Reading a nanobody interface with an MGMT family protein

A helical histidine stands out on this MGMT family protein from Vibrionaceae: both CDR1 and CDR2 of the starting nanobody hydrogen-bond to it. Leucines and phenylalanines offer hydrophobic surface nearby, and CDR3 reaches the target's C-terminal tail.

Target sequence: MKWNQLLDLLKSSLPLGSITTYGELSDHLFGHREGGQSVRSMLQAAVDSDFTNSRFTNRVIYTNGKVADVNGQIYQLEAEGIEIKDNRVDLSKVKLVTF

Starting nanobody: QVQLVESGGGMVQPGGSLRLSCAASGFTFSFYRMSWVRRAPGKGPEWVSTIAVVPGSTNYADSVKGRFTISRDNAKNTLYLQMNSLKPEDTALYYCAATLHRGRPDHWGQGTQVTVSS

A model of the two together, with the target as the first chain:
């Protein structure tokens, strides 16, 4: 799968105010949860191509709920109504999209 | 309108081979995990095999490992099941299923009959 196909999946599956995790995407794409680095690389390729793609890639966080503060991710997620404390989202309190 | 249409079933002798196809339309096939599920006479559904979104990432029920091969062609919106060394216990109605979100499949086909007998 190429990064543009993953981006299209995110656009169709992740509305404003929802999130998913690297583990969910890895399991969906590869059949196991150990592909987070490959997912991260594809998301970075999307942002490198066009920074406005970060609107969709910012909705992907770490499987344990941690948020990397890159590409304006925390600012965007808070603006979308997602509570973040100490760079972490409580996955039980958010619209979590599972695959 | 969403469709999954299975084909390639038929009657074969034990030890024979068949190749099933599942043609998809009306949804973005490449987004979906694809599965084969079978229902033998008098039994409930039995999961056979799943292929992840990335081709080559496959998993199989123990009863078919080494004999069946699942594959997909995203350019042709088609799922395949190559069935070799067929046994009478493989006799069933074979369905393809498409799953995007965790849980039950979002889309099912109508099934294609495979009958293995002398």
């Amino acid at each position: 799968m190429k990064w543009n196909q993953l981006l299209d999946l995110l656009k169709s599956s992740l509305p404003l105010g929802s999130i998913t995790t690297y583990g969910e995407l890895s399991d969906h794409l590869f059949g196991h949860r150990e592909g987070g680095q490959s997912v991260r690389s594809m998301l970075q390729a999307a942002v490198d191509s066009d920074f406005t793609n970060s609107r969709f890639t910012n909705r992907v966080i770490y499987t344990n709920g941690k948020v990397a503060d890159v590409n304006g991710q925390i600012y965007q997620l808070e603006a979308e109504g997602i509570e973040i404390k100490d760079n972490r989202v409580d996955l039980s309190k958010v619209k979590l999209v599972t695959f | 309108q969403v469709q999954l249409v299975e084909s390639g079933g038929g009657m074969v002798q034990p030890g024979g081979s068949l190749r099933l196809s599942c043609a998809a339309s009306g949804f973005t096939f490449s987004f979906y995990r694809m599965s084969w599920v079978r229902r033998a006479p008098g039994k409930g559904p039995e999961w056979v095999s799943t292929i992840a979104v990335v081709p080559g990432s496959t998993n199989y029920a123990d009863s078919v490992k080494g004999r069946f091969t699942i594959s997909r062609d995203n350019a042709k919106n088609t799922l395949y099941l190559q069935m070799n060394s067929l046994k009478p216990e493989d006799t069933a109605l074979y369905y393809c299923a498409a799953t995007l979100h965790r849980g039950r499949p979002d889309h099912w086909g109508q099934g294609t009959q495979v009958t293995v007998s002398s």

All structures and outcomes here are computed, with nothing measured in an assay. Numbering runs sequentially along each chain, without an antibody scheme. Each mutant is made from and compared with the current lead, initially the starting nanobody.

The first mutant, S57->G, changes a CDR2 serine that rests against target F30 and hydrogen-bonds to its backbone. Predicted affinity is higher, and this becomes the current lead. Glycine only grazes F30, so contacts do not explain the gain; its backbone freedom may suit the loop.

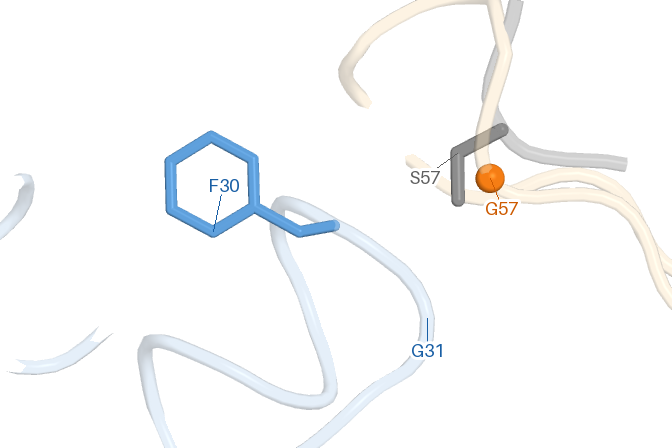
S57->G beside target F30 and G31, with the old side chain gray, the new residue orange and target residues blue. The close-ups each come from a single predicted structure, whose polar contacts are dashed; the text counts only contacts that most of the models share.

H101->F replaces a CDR3 histidine that contacts target F99 and hydrogen-bonds to the backbone of T98. The mutant scores above the current lead and takes its place. Phenylalanine gives up the hydrogen bond but lies against target S13, V97 and F99, suggesting that broad nonpolar contact is worth more here.

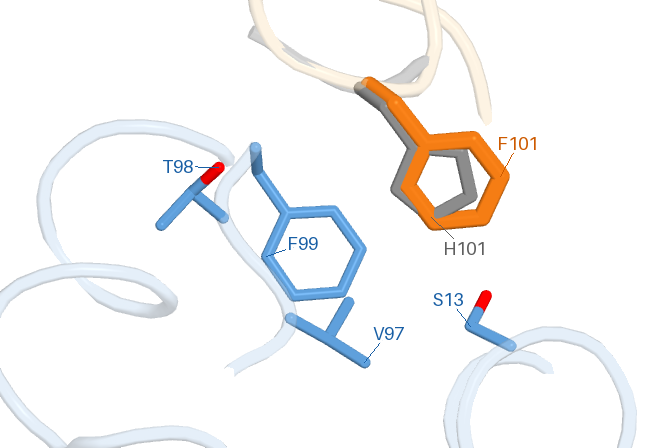
H101->F with target S13, V97, T98 and F99.

In CDR1, S30->T alters a serine that just brushes target M1. Predicted binding is essentially unchanged, and the current lead stays. Threonine is equally peripheral, so its extra methyl probably has little to engage.

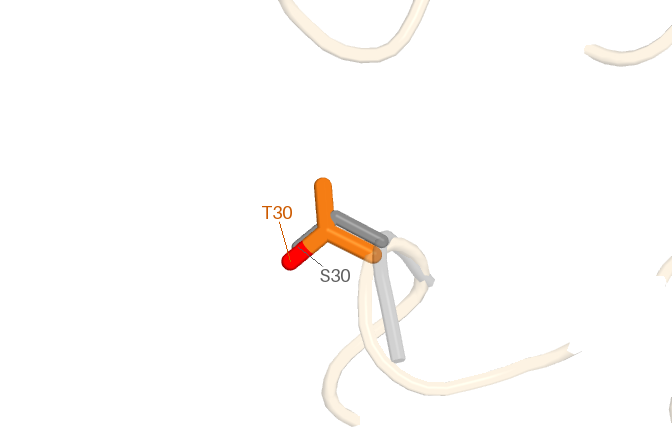
S30->T, with no target residue near enough to draw.

F31->Y/V54->I changes two loops. Binder F31 lies against target D8 and L9, while V54 meets target L29 and F30. Predicted affinity is lower, and the pair is dropped. Those contacts persist and isoleucine adds target M1, leaving the cause and the responsible substitution unclear.

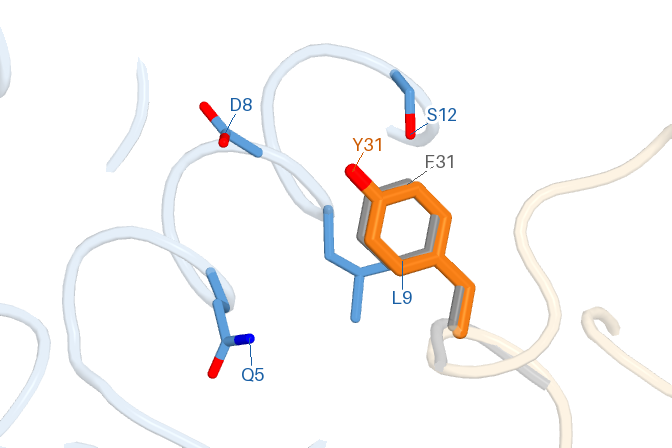
F31->Y with target Q5, D8, L9 and S12.

F31->M exchanges the ring on target D8 and L9 for a flexible chain. This is predicted to diminish binding, so F31 stays. Methionine keeps both neighbours and the backbone hydrogen bond to target H28, but may cover the helix less snugly.

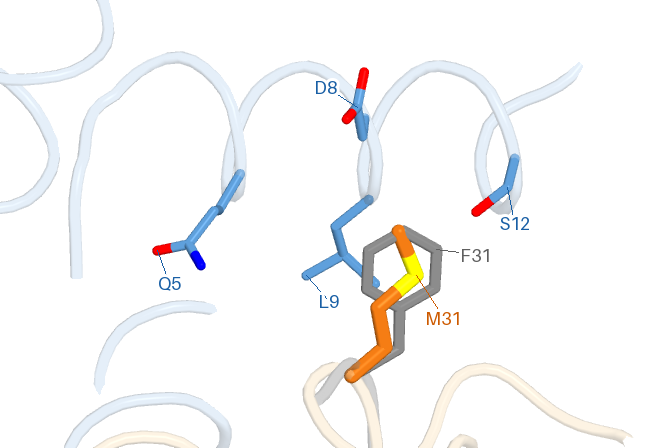
F31->M with target Q5, D8, L9 and S12.

G57->S/F101->R restores serine beside target F30 and replaces the ring touching target S13, V97 and F99. It scores far below the current lead and is discarded. Serine regains its original contacts, while arginine bonds to the S13 backbone and touches V97 but loses F99. Lost aromatic packing may contribute, though the two effects are not separated.

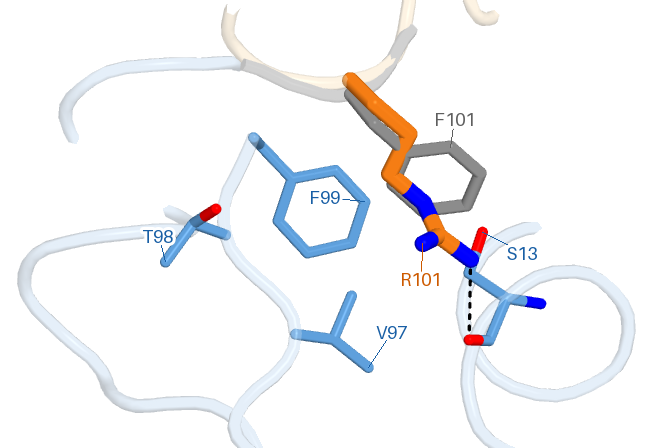
F101->R with target S13, V97, T98 and F99.

R33->H/F101->S changes the binder arginine that hydrogen-bonds to target H28, along with that same CDR3 ring. Predicted affinity is much lower, and neither substitution is kept. The mutant cannot be placed reliably on the target, so there are no new contacts to interpret.

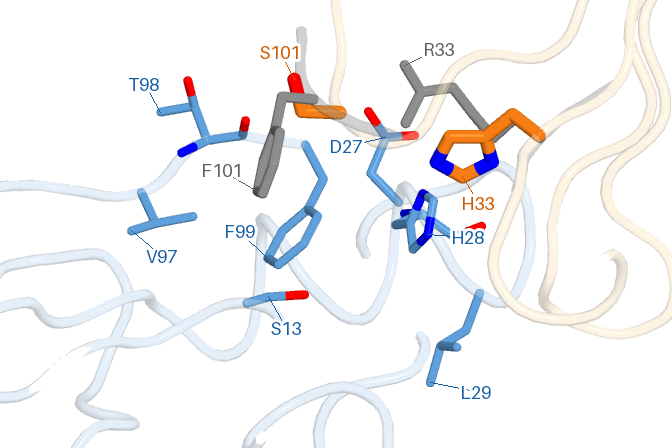
R33->H/F101->S laid onto the earlier design's pose, with target residues including S13, H28, V97 and F99.

F31->L puts a branched side chain in place of the ring against target D8 and L9. The mutant scores below the current lead and is set aside. Leucine holds L9 but loses D8, although small contacts appear elsewhere. Together with methionine, it suggests that hydrophobicity alone cannot replace phenylalanine's shape.

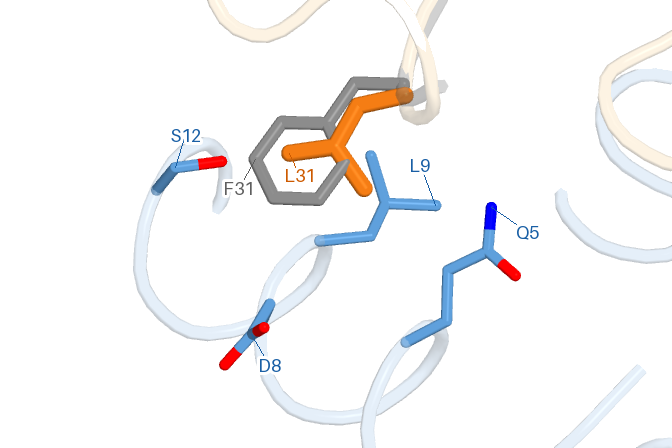
F31->L with target Q5, D8, L9 and S12.

S30->T/L100->R alters the serine near target M1 and a CDR3 leucine resting on target F99. The pair is predicted to boost binding, and both enter the current lead. Arginine keeps F99 and hydrogen-bonds to target S12 and S13, while binder F31 also gains S12. Threonine only skims target M1 and Q5 and was neutral alone, so arginine probably drives the gain: its stem packs while its tip donates hydrogen bonds.

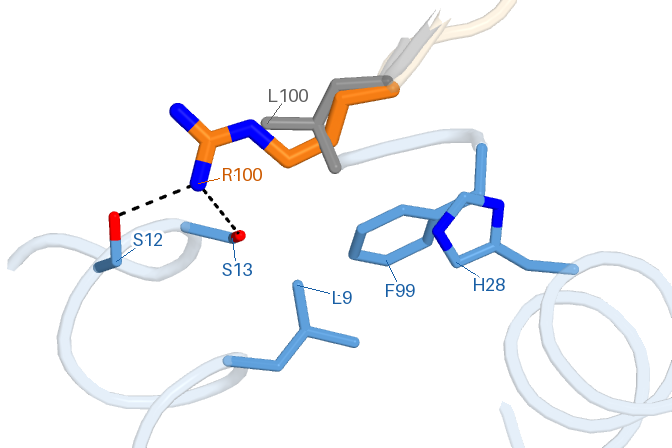
L100->R with target L9, S12, S13, H28 and F99.

R102->H replaces a CDR3 arginine that forms a salt bridge with target E24, contacts T98 and sits near the target's like-charged R33. Predicted affinity falls steeply, so R102 remains. Histidine keeps a backbone hydrogen bond with T98 and touches F99, but the salt bridge disappears and the pose shifts. Attraction to E24 seems to outweigh any repulsion.

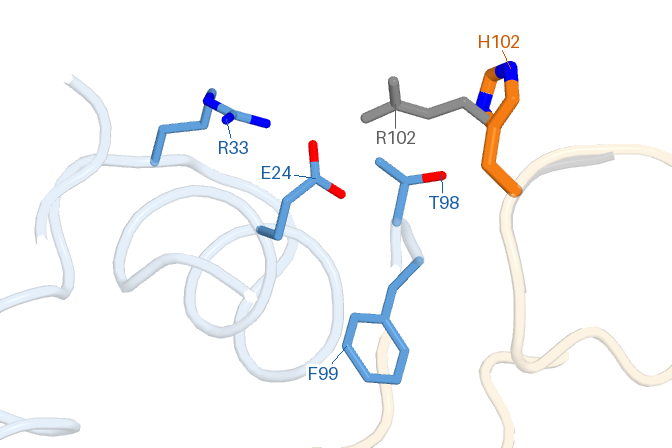
R102->H with target E24, R33, T98 and F99.

T30->S/V53->T changes the threonine near target M1 and Q5, and a CDR2 valine nestled against target H28 and L29. It scores far below the current lead and goes no further. The new threonine keeps H28 but loses L29, and serine only brushes M1. Binder F31 also loses target S12, and R100 its bond to target S13, suggesting wider loosening.

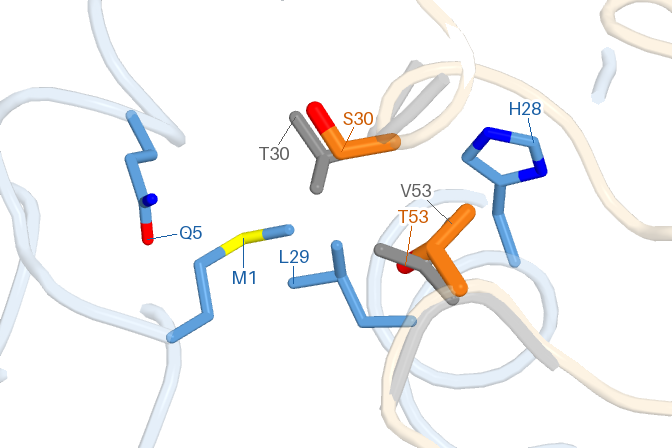
T30->S/V53->T with target M1, Q5, H28 and L29.

G57->S, now alone, replaces the glycine skirting target F30 and G31. Predicted affinity is lower, and glycine is retained. Serine makes equally faint contact, while binder R33 loses its packing against target H28. Position 57 may therefore act indirectly, through how the loops settle.

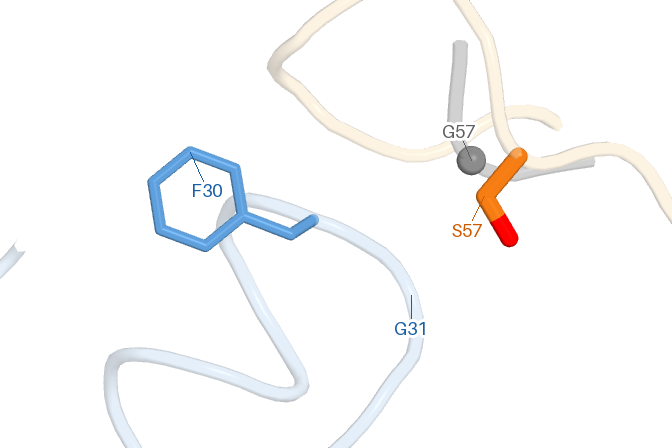
G57->S with target F30 and G31.

T99->R/R100->W alters a binder threonine that grazes target H28 and the arginine engaging target S12, S13 and F99. The pair is predicted to diminish binding greatly and is dropped. R99 makes little contact; tryptophan meets target L9, S12 and F99 and bonds to S13. Binder R33 gains a salt bridge with target D27, yet target S12 loses its hydrogen bond from position 100 and its contact with F31. Crowding by either larger residue is one possible cause.

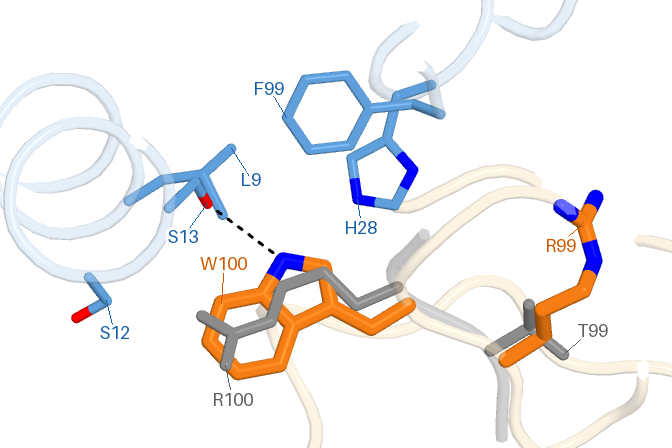
T99->R/R100->W with target L9, S12, S13, H28 and F99.

R100->L/R102->S removes the arginines that reach target S12, S13 and E24. Predicted affinity is far lower, so both arginines stay. Leucine still rests on target F99 and serine hydrogen-bonds to target T98, but the bonds to S12 and S13 and the E24 salt bridge are gone. Both losses plausibly matter.

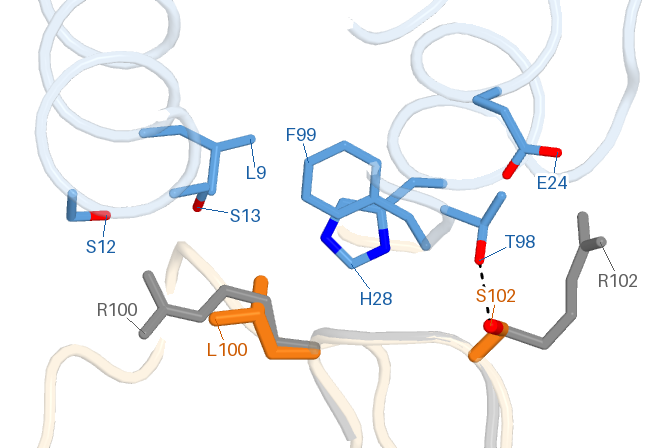
R100->L/R102->S with target residues including S12, S13, E24, T98 and F99.

V53->T by itself changes the valine against target H28 and L29. This mutant scores below the current lead and is not kept. Threonine has a similar shape but swaps a methyl for a hydroxyl, which probably explains the lost L29 contact. The larger drop when paired with T30->S hints that T30 helps in this background.

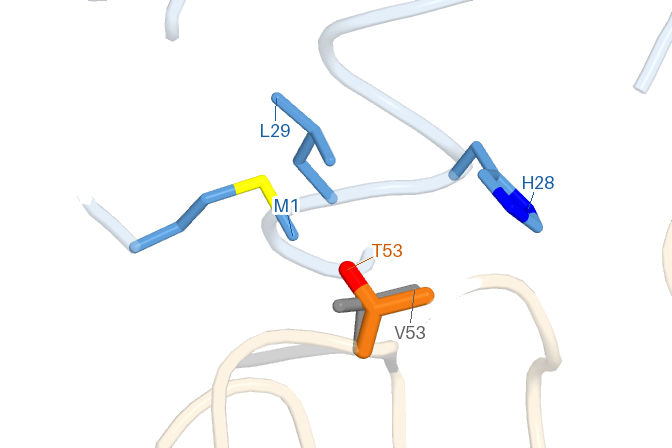
V53->T with target M1, H28 and L29.

N59->R replaces a CDR2 asparagine in glancing contact with target G31. Predicted affinity is about the same, leaving the current lead in place. Arginine finds no lasting partner, presumably because it lies outside the working interface.

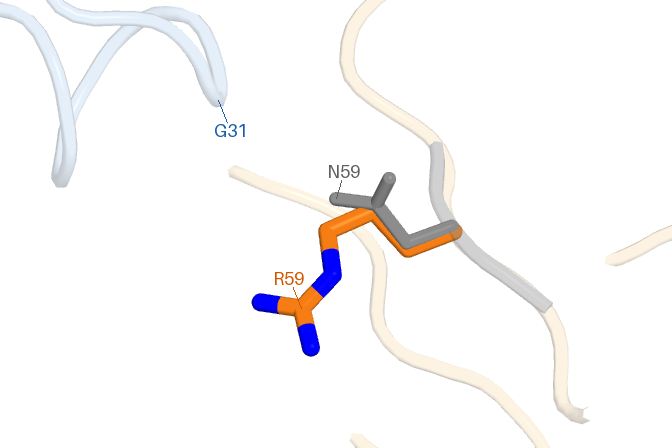
N59->R with target G31.

The best design overall carries S30->T/S57->G/L100->R/H101->F. Its predicted affinity is far higher than the starting nanobody's, and its interface is modelled with confidence.

Final sequence: QVQLVESGGGMVQPGGSLRLSCAASGFTFTFYRMSWVRRAPGKGPEWVSTIAVVPGGTNYADSVKGRFTISRDNAKNTLYLQMNSLKPEDTALYYCAATRFRGRPDHWGQGTQVTVSS

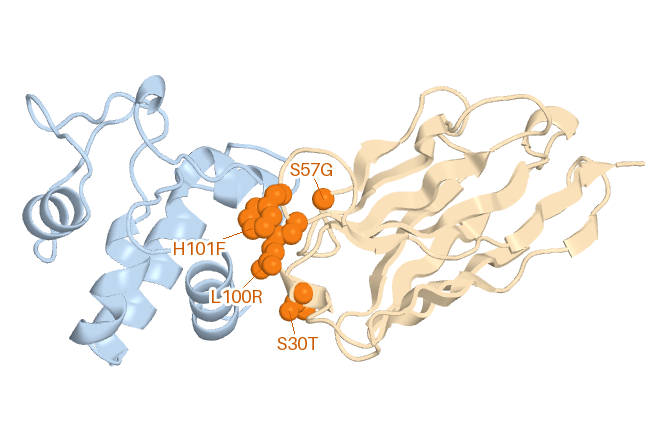
The final complex, with the target pale blue, the binder pale orange and side chains that differ from the start as orange spheres.

Against this target, the predictions favor a CDR3 with arginine at 100 to span target F99, S12 and S13, phenylalanine at 101 to cover target V97 and F99, and arginine at 102 to pair with target E24. In CDR1 they favor phenylalanine at 31 against target D8 and L9. Binder R33 holds target H28, though it was never changed alone. In CDR2, small nonpolar residues at 52 to 54 cover target H28, L29 and F30, with valine preferred to threonine at 53 and glycine to serine at 57. Binder positions 30 and 59 are peripheral and appear more tolerant.

The predictions disfavor removing the ring at 31, placing polar side chains at 53 or 101, giving up the salt bridge at 102, and enlarging 99 and 100 together. An added contact or hydrogen bond does not by itself raise predicted affinity, so judge each substitution by what it disturbs as well as what it gains.